Editing a minibinder against bacterial FabZ

The target, the 3-hydroxyacyl-[acyl-carrier-protein] dehydratase FabZ: MNVTEIMQYLPHRYPFLLIDRVLDIDLEGQKITAMKNVTFNEPFFQGHFPGHPIMPGVMIVEAMAQVGGVLGLKLLQHEGHSTDNCLIYFMTVDKTKFRVPVVPGDTLTFKIHMTRRKGAICQLEAQAFVDDEMVCESQLKAMIKVNGDA

The starting binder, 77 residues long: GEPLSYGEYEKAPPFSFVALPLKDGTLSVDEIVEIMKESGLKASENFLNELKYLLVAFGILSKEKAEEFVKKIKENQ

This is the structural model for those sequences.
Amino acid sequence: MNVTEIMQYLPHRYPFLLIDRVLDIDLEGQKITAMKNVTFNEPFFQGHFPGHPIMPGVMIVEAMAQVGGVLGLKLLQHEGHSTDNCLIYFMTVDKTKFRVPVVPGDTLTFKIHMTRRKGAICQLEAQAFVDDEMVCESQLKAMIKVNGDA
Amino acid sequence: GEPLSYGEYEKAPPFSFVALPLKDGTLSVDEIVEIMKESGLKASENFLNELKYLLVAFGILSKEKAEEFVKKIKENQ
């Protein structure tokens, strides 16, 4: 799934859409793998930090949330819902840990697993990797809204 | 070594939850602060410093407005 396909699921656009590719979707396992190339010309490197470019942790978590959004919409589509009738709102980011700095030239691999779905609320486990080393992990909570236009 | 913007985030919103409504004007700063309070979101100082920086870097708020916004969040936690 390339970026133009991702735009069919996510409302985010330049410069807020962070995901470059979806690499794999396991609908039965409720898992998704996606990636982002980290490049020096991104807006968040302007002052973070002078002479020491490090991707802000807030942006890593935002990217993981976007990957989770794709997974959530793909699962709803698999259940027979149109993407036009579904919205996914990420409400909270919790238990987030940053383990290794992410720098220009890195490729982030995201692995997101929807572990619980109860009513309109989803819980997701999120992990980010560079060269198979975990650089970030987090727990995400989202609200799914299916417009019952039936 | 290099200082890292490392920390732990607890009960924080993702960036686009704050950034997109401010950018398109669908929510005011005060409305977002109230939603965060009602949702039980208690963002760490490290998260708030990054949020302030990013809102300025993406051109969503002026430096002065971003400082006011973060101050309001801290006062309501």
């Amino acid at each position: 799934m390339n970026v133009t396909e991702i735009m069919q699921y996510l409302p985010h656009r330049y410069p807020f859409l962070l995901i470059d590719r979806v690499l794999d979707i396991d609908l039965e396992g409720q898992k998704i793998t996606a990636m982002k190339n980290v490049t020096f010309n991104e807006p968040f490197f302007q002052g973070h930090f002078p002479g020491h470019p490090i991707m802000p942790g807030v942006m890593i978590v935002e990217a993981m949330a976007q990957v989770g959004g794709v997974l959530g919409l793909k699962l709803l589509q698999h259940e027979g819902h149109s993407t036009d009738n579904c919205l996914i709102y990420f409400m909270t980011v919790d238990k987030t840990k940053f383990r290794v700095p992410v720098v220009p030239g890195d490729t982030l691999t995201f692995k997101i697993h929807m572990t619980r779905r109860k009513g309109a609320i989803c819980q997701l486990e999120a992990q980010a990797f560079v060269d198979d080393e975990m650089v970030c992990e987090s727990q995400l909570k989202a609200m799914i809204k299916v417009n019952g236009d039936a | 070594g290099e200082p890292l913007s490392y920390g732990e985030y607890e009960k924080a919103p993702p960036f686009s939850f704050v950034a997109l409504p401010l950018k398109d004007g669908t929510l005011s700063v005060d409305e977002i602060v109230e939603i965060m309070k009602e949702s039980g979101l208690k963002a760490s100082e490290n998260f708030l410093n990054e949020l302030k920086y990013l809102l300025v870097a993406f051109g969503i708020l002026s430096k002065e407005k971003a400082e006011e916004f973060v101050k309001k969040i801290k006062e309501n936690q």

The site on FabZ combined a hydrophobic surface around Phe16, Pro56, Val58 and Met59, polar side chains at His12, His48 and Glu62, and a strand from Ile88 to Asp94. The binder met it mainly with its N-terminal loop and its first and third helices. None of these binders was made or assayed; all structures and binding effects were computed. Each mutant was built from and compared with the reference, the best design up to that point.

1. E8T+F17I+E50A+I60T amounted to a large predicted loss for binding. In the reference, binder Glu50 hydrogen-bonded to the backbone of target Gly57 and Val58, and binder Ile60 lay against target Phe16. Losing either may have mattered, but the mutant could not be placed reliably and no edit was isolated.

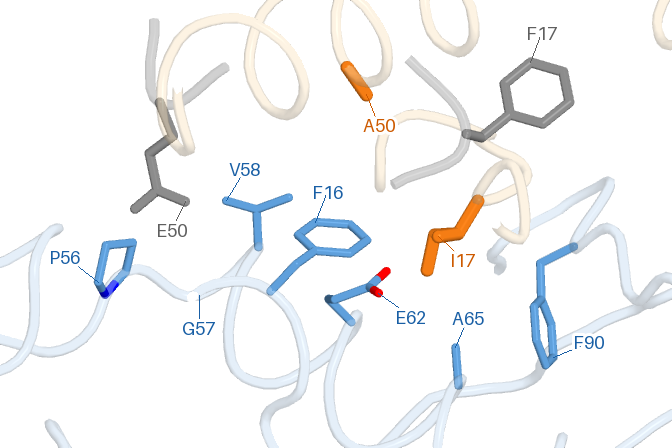
F17I and E50A are shown near target Gly57, Val58 and Phe90, with old side chains gray, new ones orange and target residues blue. Throughout, dashed lines are the polar contacts of just the one model drawn; the discussion ignores those that don't recur across predictions.

2. Given F58I, the binder was expected to bind worse. Its Phe58, in the third helix, touched target Pro15, Phe16, Pro43, Phe44 and Met59. The smaller isoleucine missed Phe44, and binder Lys11 lost its hydrogen bonds to target Val93 and Asp94, suggesting that the ring helped seat the binder as a whole.

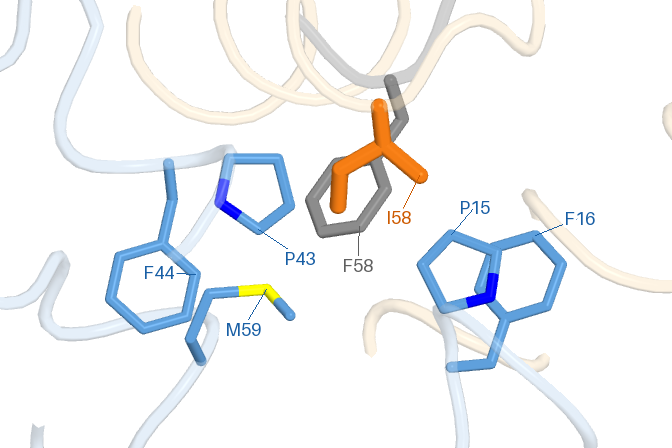
F58I is shown among target Pro15, Phe16, Pro43, Phe44 and Met59.

3. The computed verdict on S5I was inconsequential. Serine at this loop position only grazed target Phe98, whereas isoleucine rested on target Lys97, a contact that apparently added little.

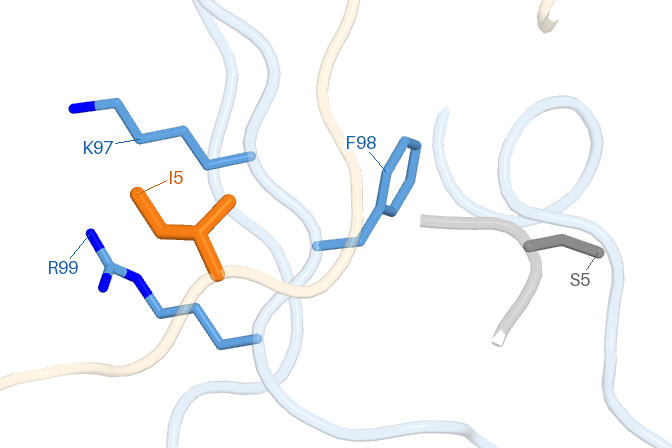
S5I is shown near target Lys97 and Phe98, with the old binder overlaid on the new pose.

4. E2R+Y6W+F58I+I60Q represented a severe loss for predicted binding. Binder Tyr6 had covered target residues Phe98 to Pro101, while binder Phe58 and Ile60 shared target Phe16. F58I had already been unfavorable alone, but without a dependable model of this complex, the other edits' effects remained unclear.

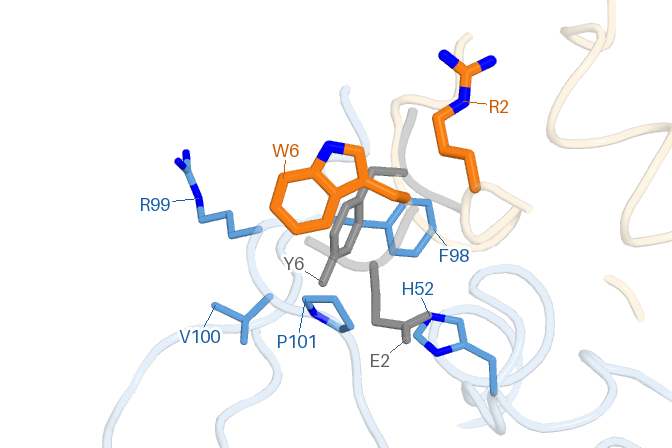
Y6W and E2R are shown with target His52 and Phe98 to Pro101.

5. With K23M+E50R, the binder was predicted to bind far worse. Its Lys23 had leaned on target Phe16, and its Glu50 had bonded to the target backbone. Arginine cannot accept hydrogen bonds as a carboxylate does, a plausible cause, although the mutant's position was too uncertain to check.

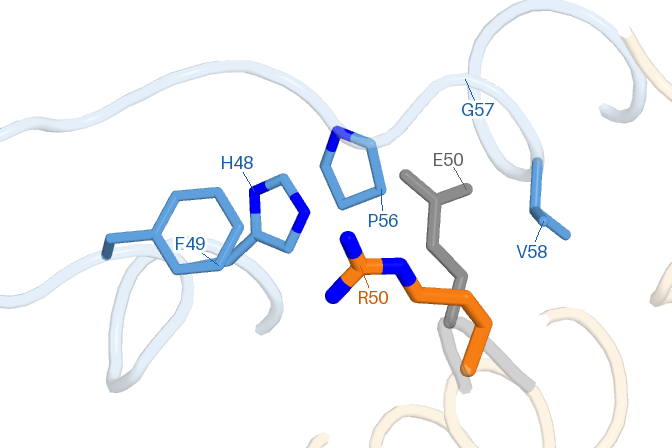
E50R is shown beside target His48, Pro56, Gly57 and Val58.

6. For L4M+E50R, the predicted verdict was detrimental. Binder Met4 merely brushed target Arg99. Binder Arg50 still touched target Val58 but lacked glutamate's bonds to the Gly57 and Val58 backbone, and binder Lys11 lost its bonds to the target strand. The charge reversal seemed the likelier cause.

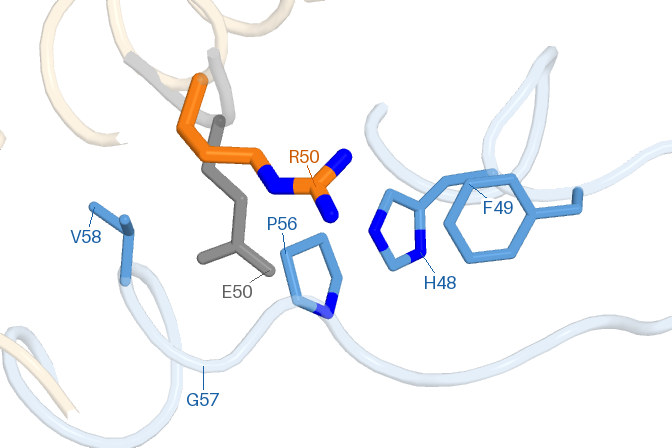
E50R is shown with target His48, Phe49, Gly57 and Val58.

7. A12V was a predicted gain for binding, and the mutant became the reference. Both residues at this loop position paired backbone to backbone with target Val93. Valine's branched side chain favors an extended backbone and may have steadied that pairing. Elsewhere, binder Glu50 gained a hydrogen bond to target His48.

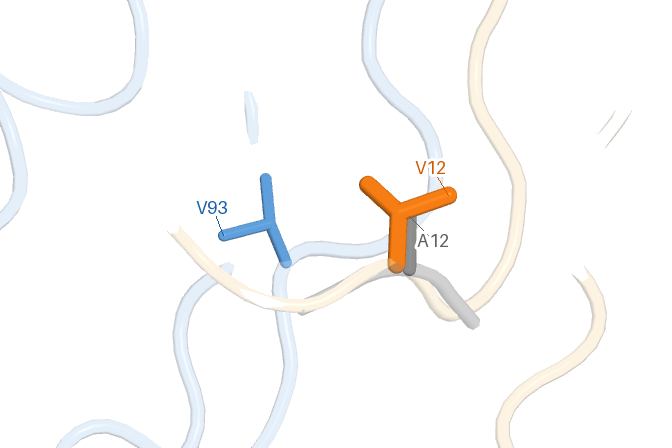
A12V is shown beside target Val93.

8. On receiving P14W+E50Q, the binder was expected to bind much worse. Its Trp14 kept proline's contacts with target Phe90 and Val93 and also reached Val61 and Ala65. Its Gln50, however, lost the hydrogen bonds to target His48 and Gly57. Added bulk, a less rigid loop or the missing charge could each have contributed.

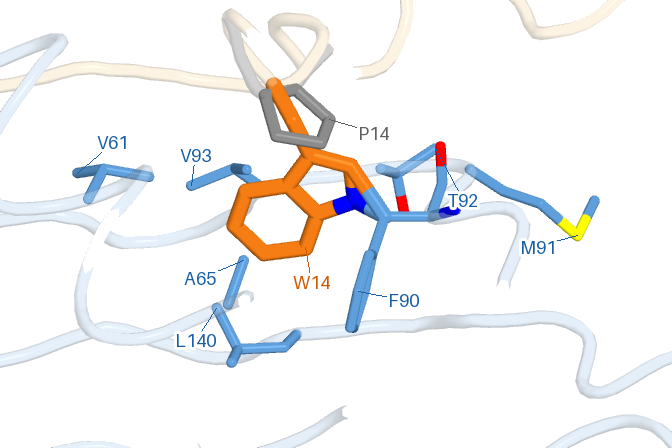
P14W is shown among target Val61, Ala65, Phe90 and Val93.

9. The computed verdict on E10N+S16T was beneficial, and both edits were carried forward. Binder Glu10 had scarcely met the target, whereas Asn10 hydrogen-bonded to the backbone of target Lys95. In the first helix, binder Thr16 retained serine's bonds to target His12 and Glu62 and, one methyl group larger, also nestled against both and target Phe16. Either edit could have supplied the gain.

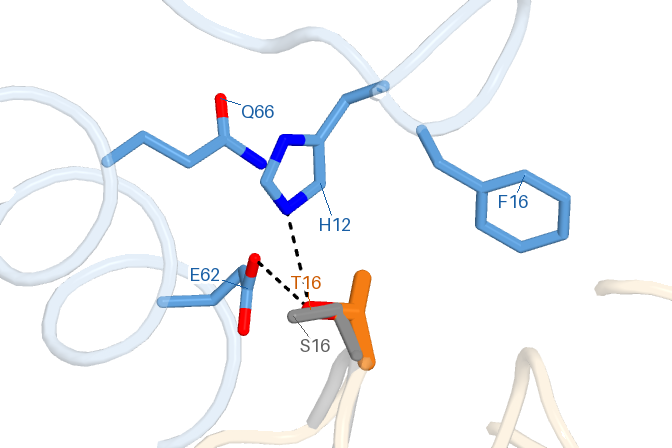
S16T is shown with target His12, Phe16 and Glu62.

10. V12E+T16S came out as a heavy loss for predicted binding. Binder Glu12 preserved the backbone pairing with target Val93 but lost valine's packing there, while binder Ser16 gave up threonine's packing. Their hydrogen bonds survived, which suggested that close nonpolar fit mattered at one or both positions.

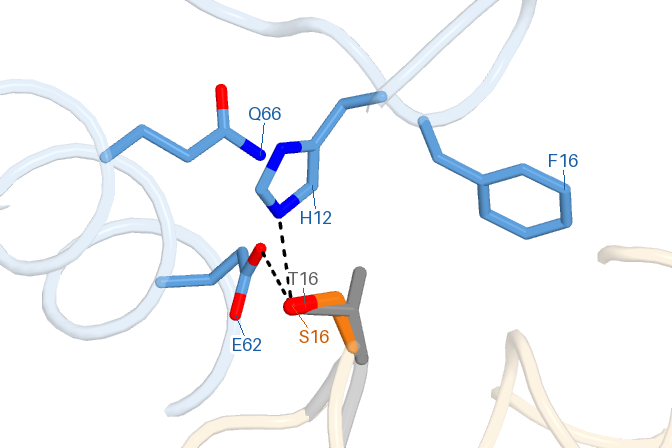
T16S is shown with target His12, Phe16 and Glu62.

11. Given E50M+L54R, the binder was predicted to bind far worse. No trustworthy arrangement of the complex emerged. Methionine removed the carboxylate of binder Glu50, and arginine put a charge where binder Leu54 had met target Phe44, Pro56, Val58 and Met59, a hydrophobic patch probably ill suited to it.

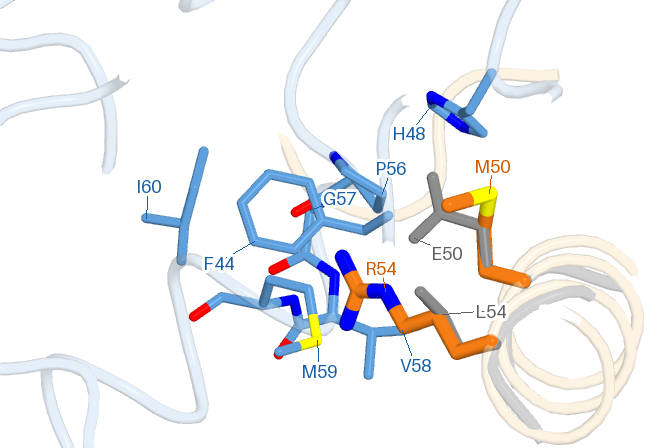
E50M and L54R are shown near target Pro56, Val58 and Met59, with the mutant overlaid on the earlier pose.

12. For K23Q+A43P+A57N+G59K, the predicted verdict was beneficial, and all four edits entered the reference. Binder Asn57 hydrogen-bonded to the backbone of target Pro43 and Phe44, replacing a bond from alanine's backbone to target Gln46. Binder Gln23 stayed on target Phe16, while the binder's own Pro43 and Lys59 made no lasting contact. The new bonds offered one explanation, but no edit was tried alone.

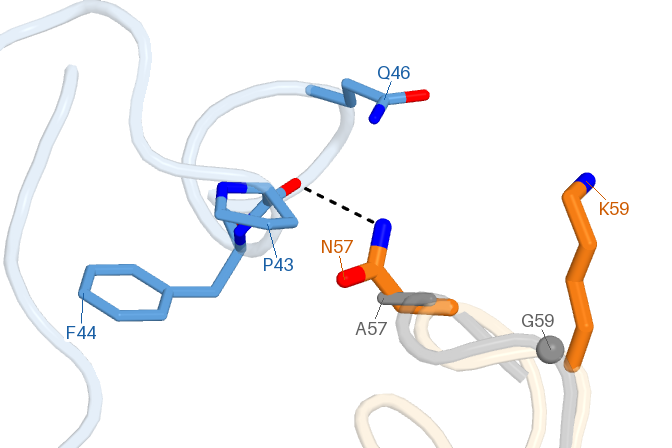
A57N and G59K are shown with target Pro43, Phe44 and Gln46.

13. E50D was a non-event for predicted binding and was not kept. The shorter aspartate retained the hydrogen bond to target His48 and the contact with Val58, but lost the bonds to the target backbone. Those bonds thus appeared dispensable here, provided an acidic side chain remained.

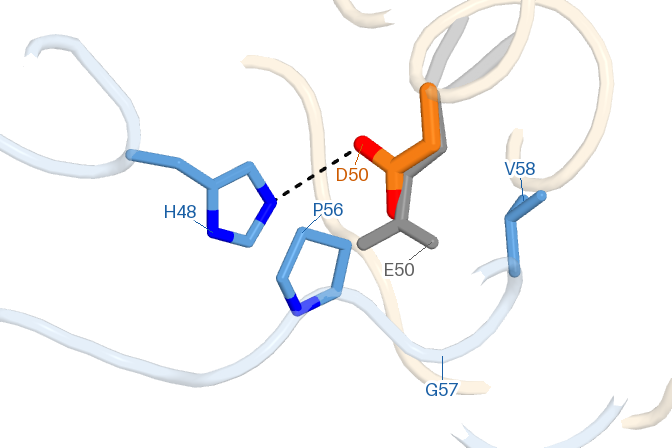
E50D is shown beside target His48, Gly57 and Val58.

14. With P3L, the binder was expected to bind about as before. Near its N-terminus, proline had skimmed target Phe98, and leucine settled on target Pro101. As with S5I, extra hydrophobic contact at this end seemed to count for little.

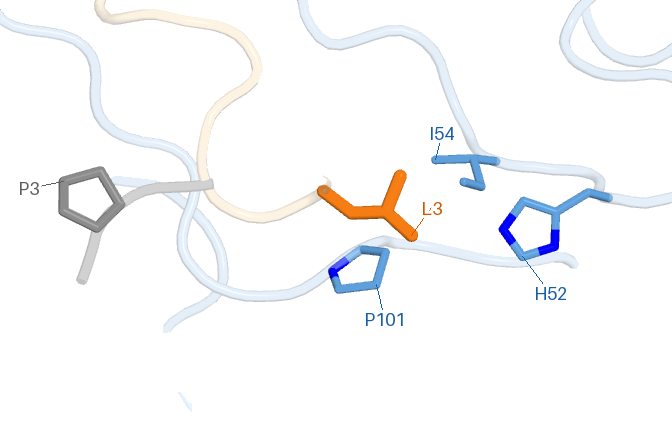
P3L is shown near target Ile54 and Pro101, with the old binder overlaid on the new pose.

15. The computed verdict on F17E was neutral. Binder Phe17, in the first helix, had lain along target Tyr89, Phe90 and Met91. Glutamate instead hydrogen-bonded to the Phe90 backbone, so either that bond compensated or the ring had contributed little.

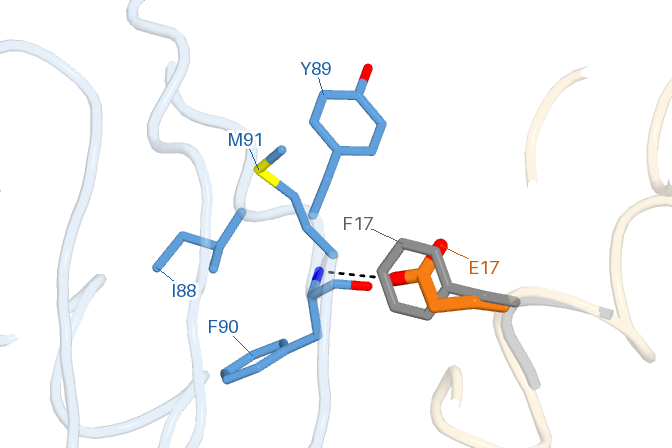
F17E is shown with target Tyr89, Phe90 and Met91.

16. E50L+N57D amounted to a large predicted loss for binding. Binder Leu50 still touched target Pro56 and Val58, but its side chain could form no hydrogen bonds. Binder Asp57 kept the bond to target Phe44 and exchanged the one to target Pro43 for one to Gln46. Removal of the acid at position 50 was again suspect, though the new charge at 57 could not be excluded.

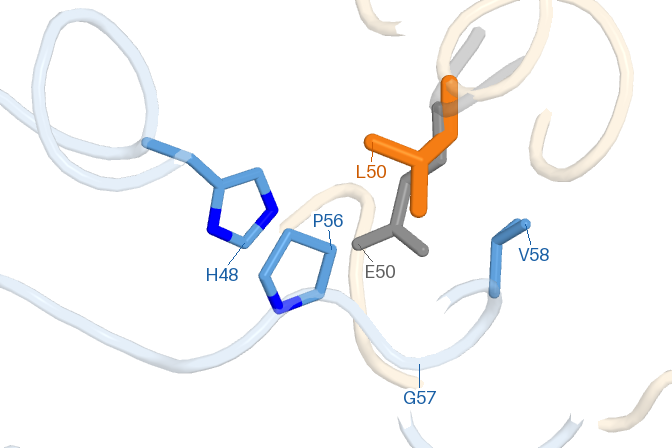
E50L is shown beside target His48, Pro56 and Val58.

17. Given L4R+F15T, the binder was predicted to bind much worse. Its position 4 made no consistent contact before or after. Binder Phe15 had fitted against target Phe16, Val58, Met59 and Glu62, whereas threonine packed only against Glu62 and bonded to the Val58 backbone. Loss of the ring's hydrophobic coverage was the probable cause.

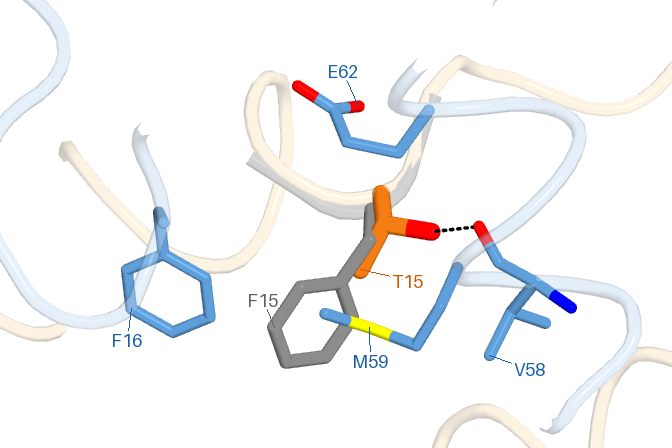
F15T is shown among target Phe16, Val58, Met59 and Glu62.

18. For L4W+E8N, the predicted verdict was inconsequential. Binder Trp4 reached target His48, Phe49 and Ile54, which leucine had not, and binder Asn8 added target Thr96 to glutamate's contact with Lys97. The contacts did not explain why this broader footprint brought no gain.

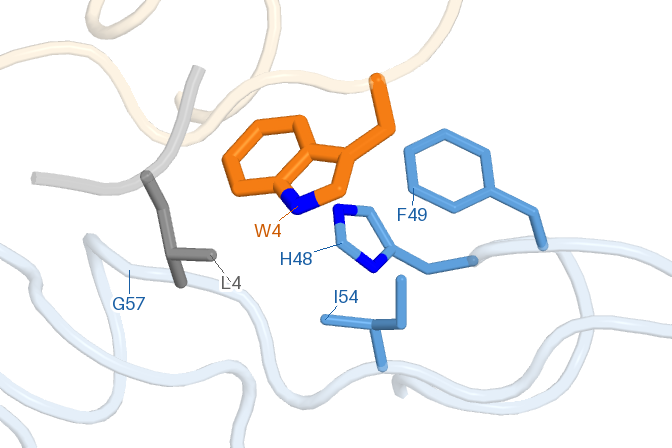
L4W is shown near target His48, Phe49 and Ile54, with the old binder overlaid on the new pose.

19. Y9I+K11F was a severe loss for predicted binding. Binder Tyr9 had stretched from the loop to target Gly57, Val58 and Val61, hydrogen-bonding to the Val58 backbone; isoleucine kept only the contacts with target Thr96 and Phe98. Binder Phe11 preserved lysine's backbone bonds and added contact with target Thr92, making the missing tyrosine the likelier, though unproven, cause.

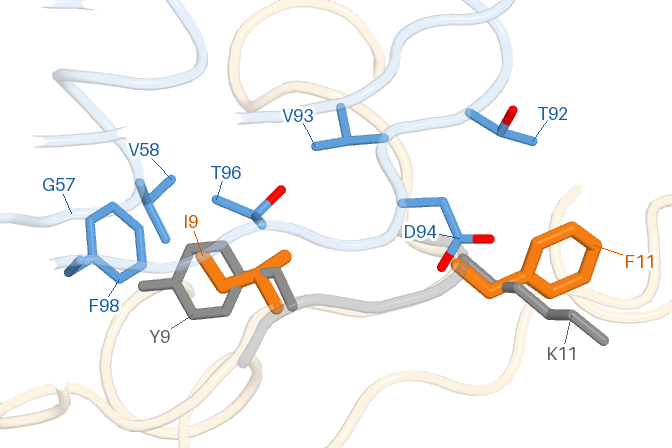
Y9I and K11F are shown with target Val58, Thr92, Val93, Thr96 and Phe98.

The best design overall was mutant 12, which carried E10N+A12V+S16T+K23Q+A43P+A57N+G59K. Its interface was confidently modelled, and it was predicted to bind far better than the starting binder.

Its sequence: GEPLSYGEYNKVPPFTFVALPLQDGTLSVDEIVEIMKESGLKPSENFLNELKYLLVNFKILSKEKAEEFVKKIKENQ

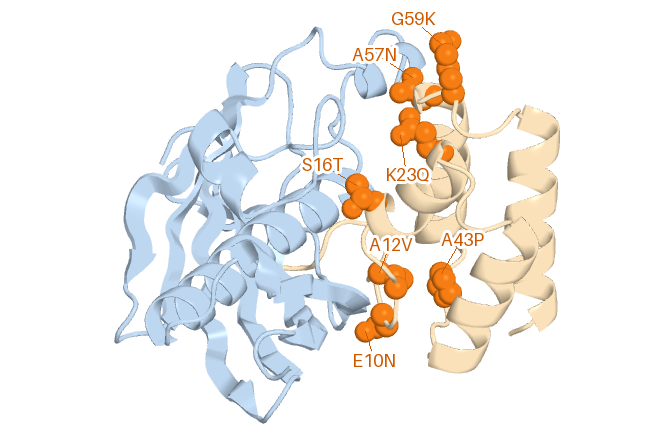
The final complex is shown with the target pale blue, the binder pale orange and side chains that differ from the start as orange spheres.

The predictions favored a binder loop that paired with the target backbone at Val93, Lys95 and Thr96, with valine at binder position 12, the only improvement isolated by a single edit. They also favored aromatic or hydrophobic side chains at binder positions 9, 15, 54 and 58 to cover the surface around target Phe16, Val58 and Met59, though only position 58 was examined alone. Among polar residues, the preference was for an acid at binder position 50, facing target His48. Binder Thr16, beside target His12 and Glu62, and binder Asn10 and Asn57, both bonded to target backbone, belonged to favorable combinations.

Extra hydrophobic contact at binder positions 3 to 5 offered no predicted advantage, and position 17 did not need its ring. The changes to avoid, judged mostly from combined edits, were shrinking the aromatics at binder positions 9, 15 and 58, placing a charge at 12 or 54, putting tryptophan at 14, and removing the acid at 50.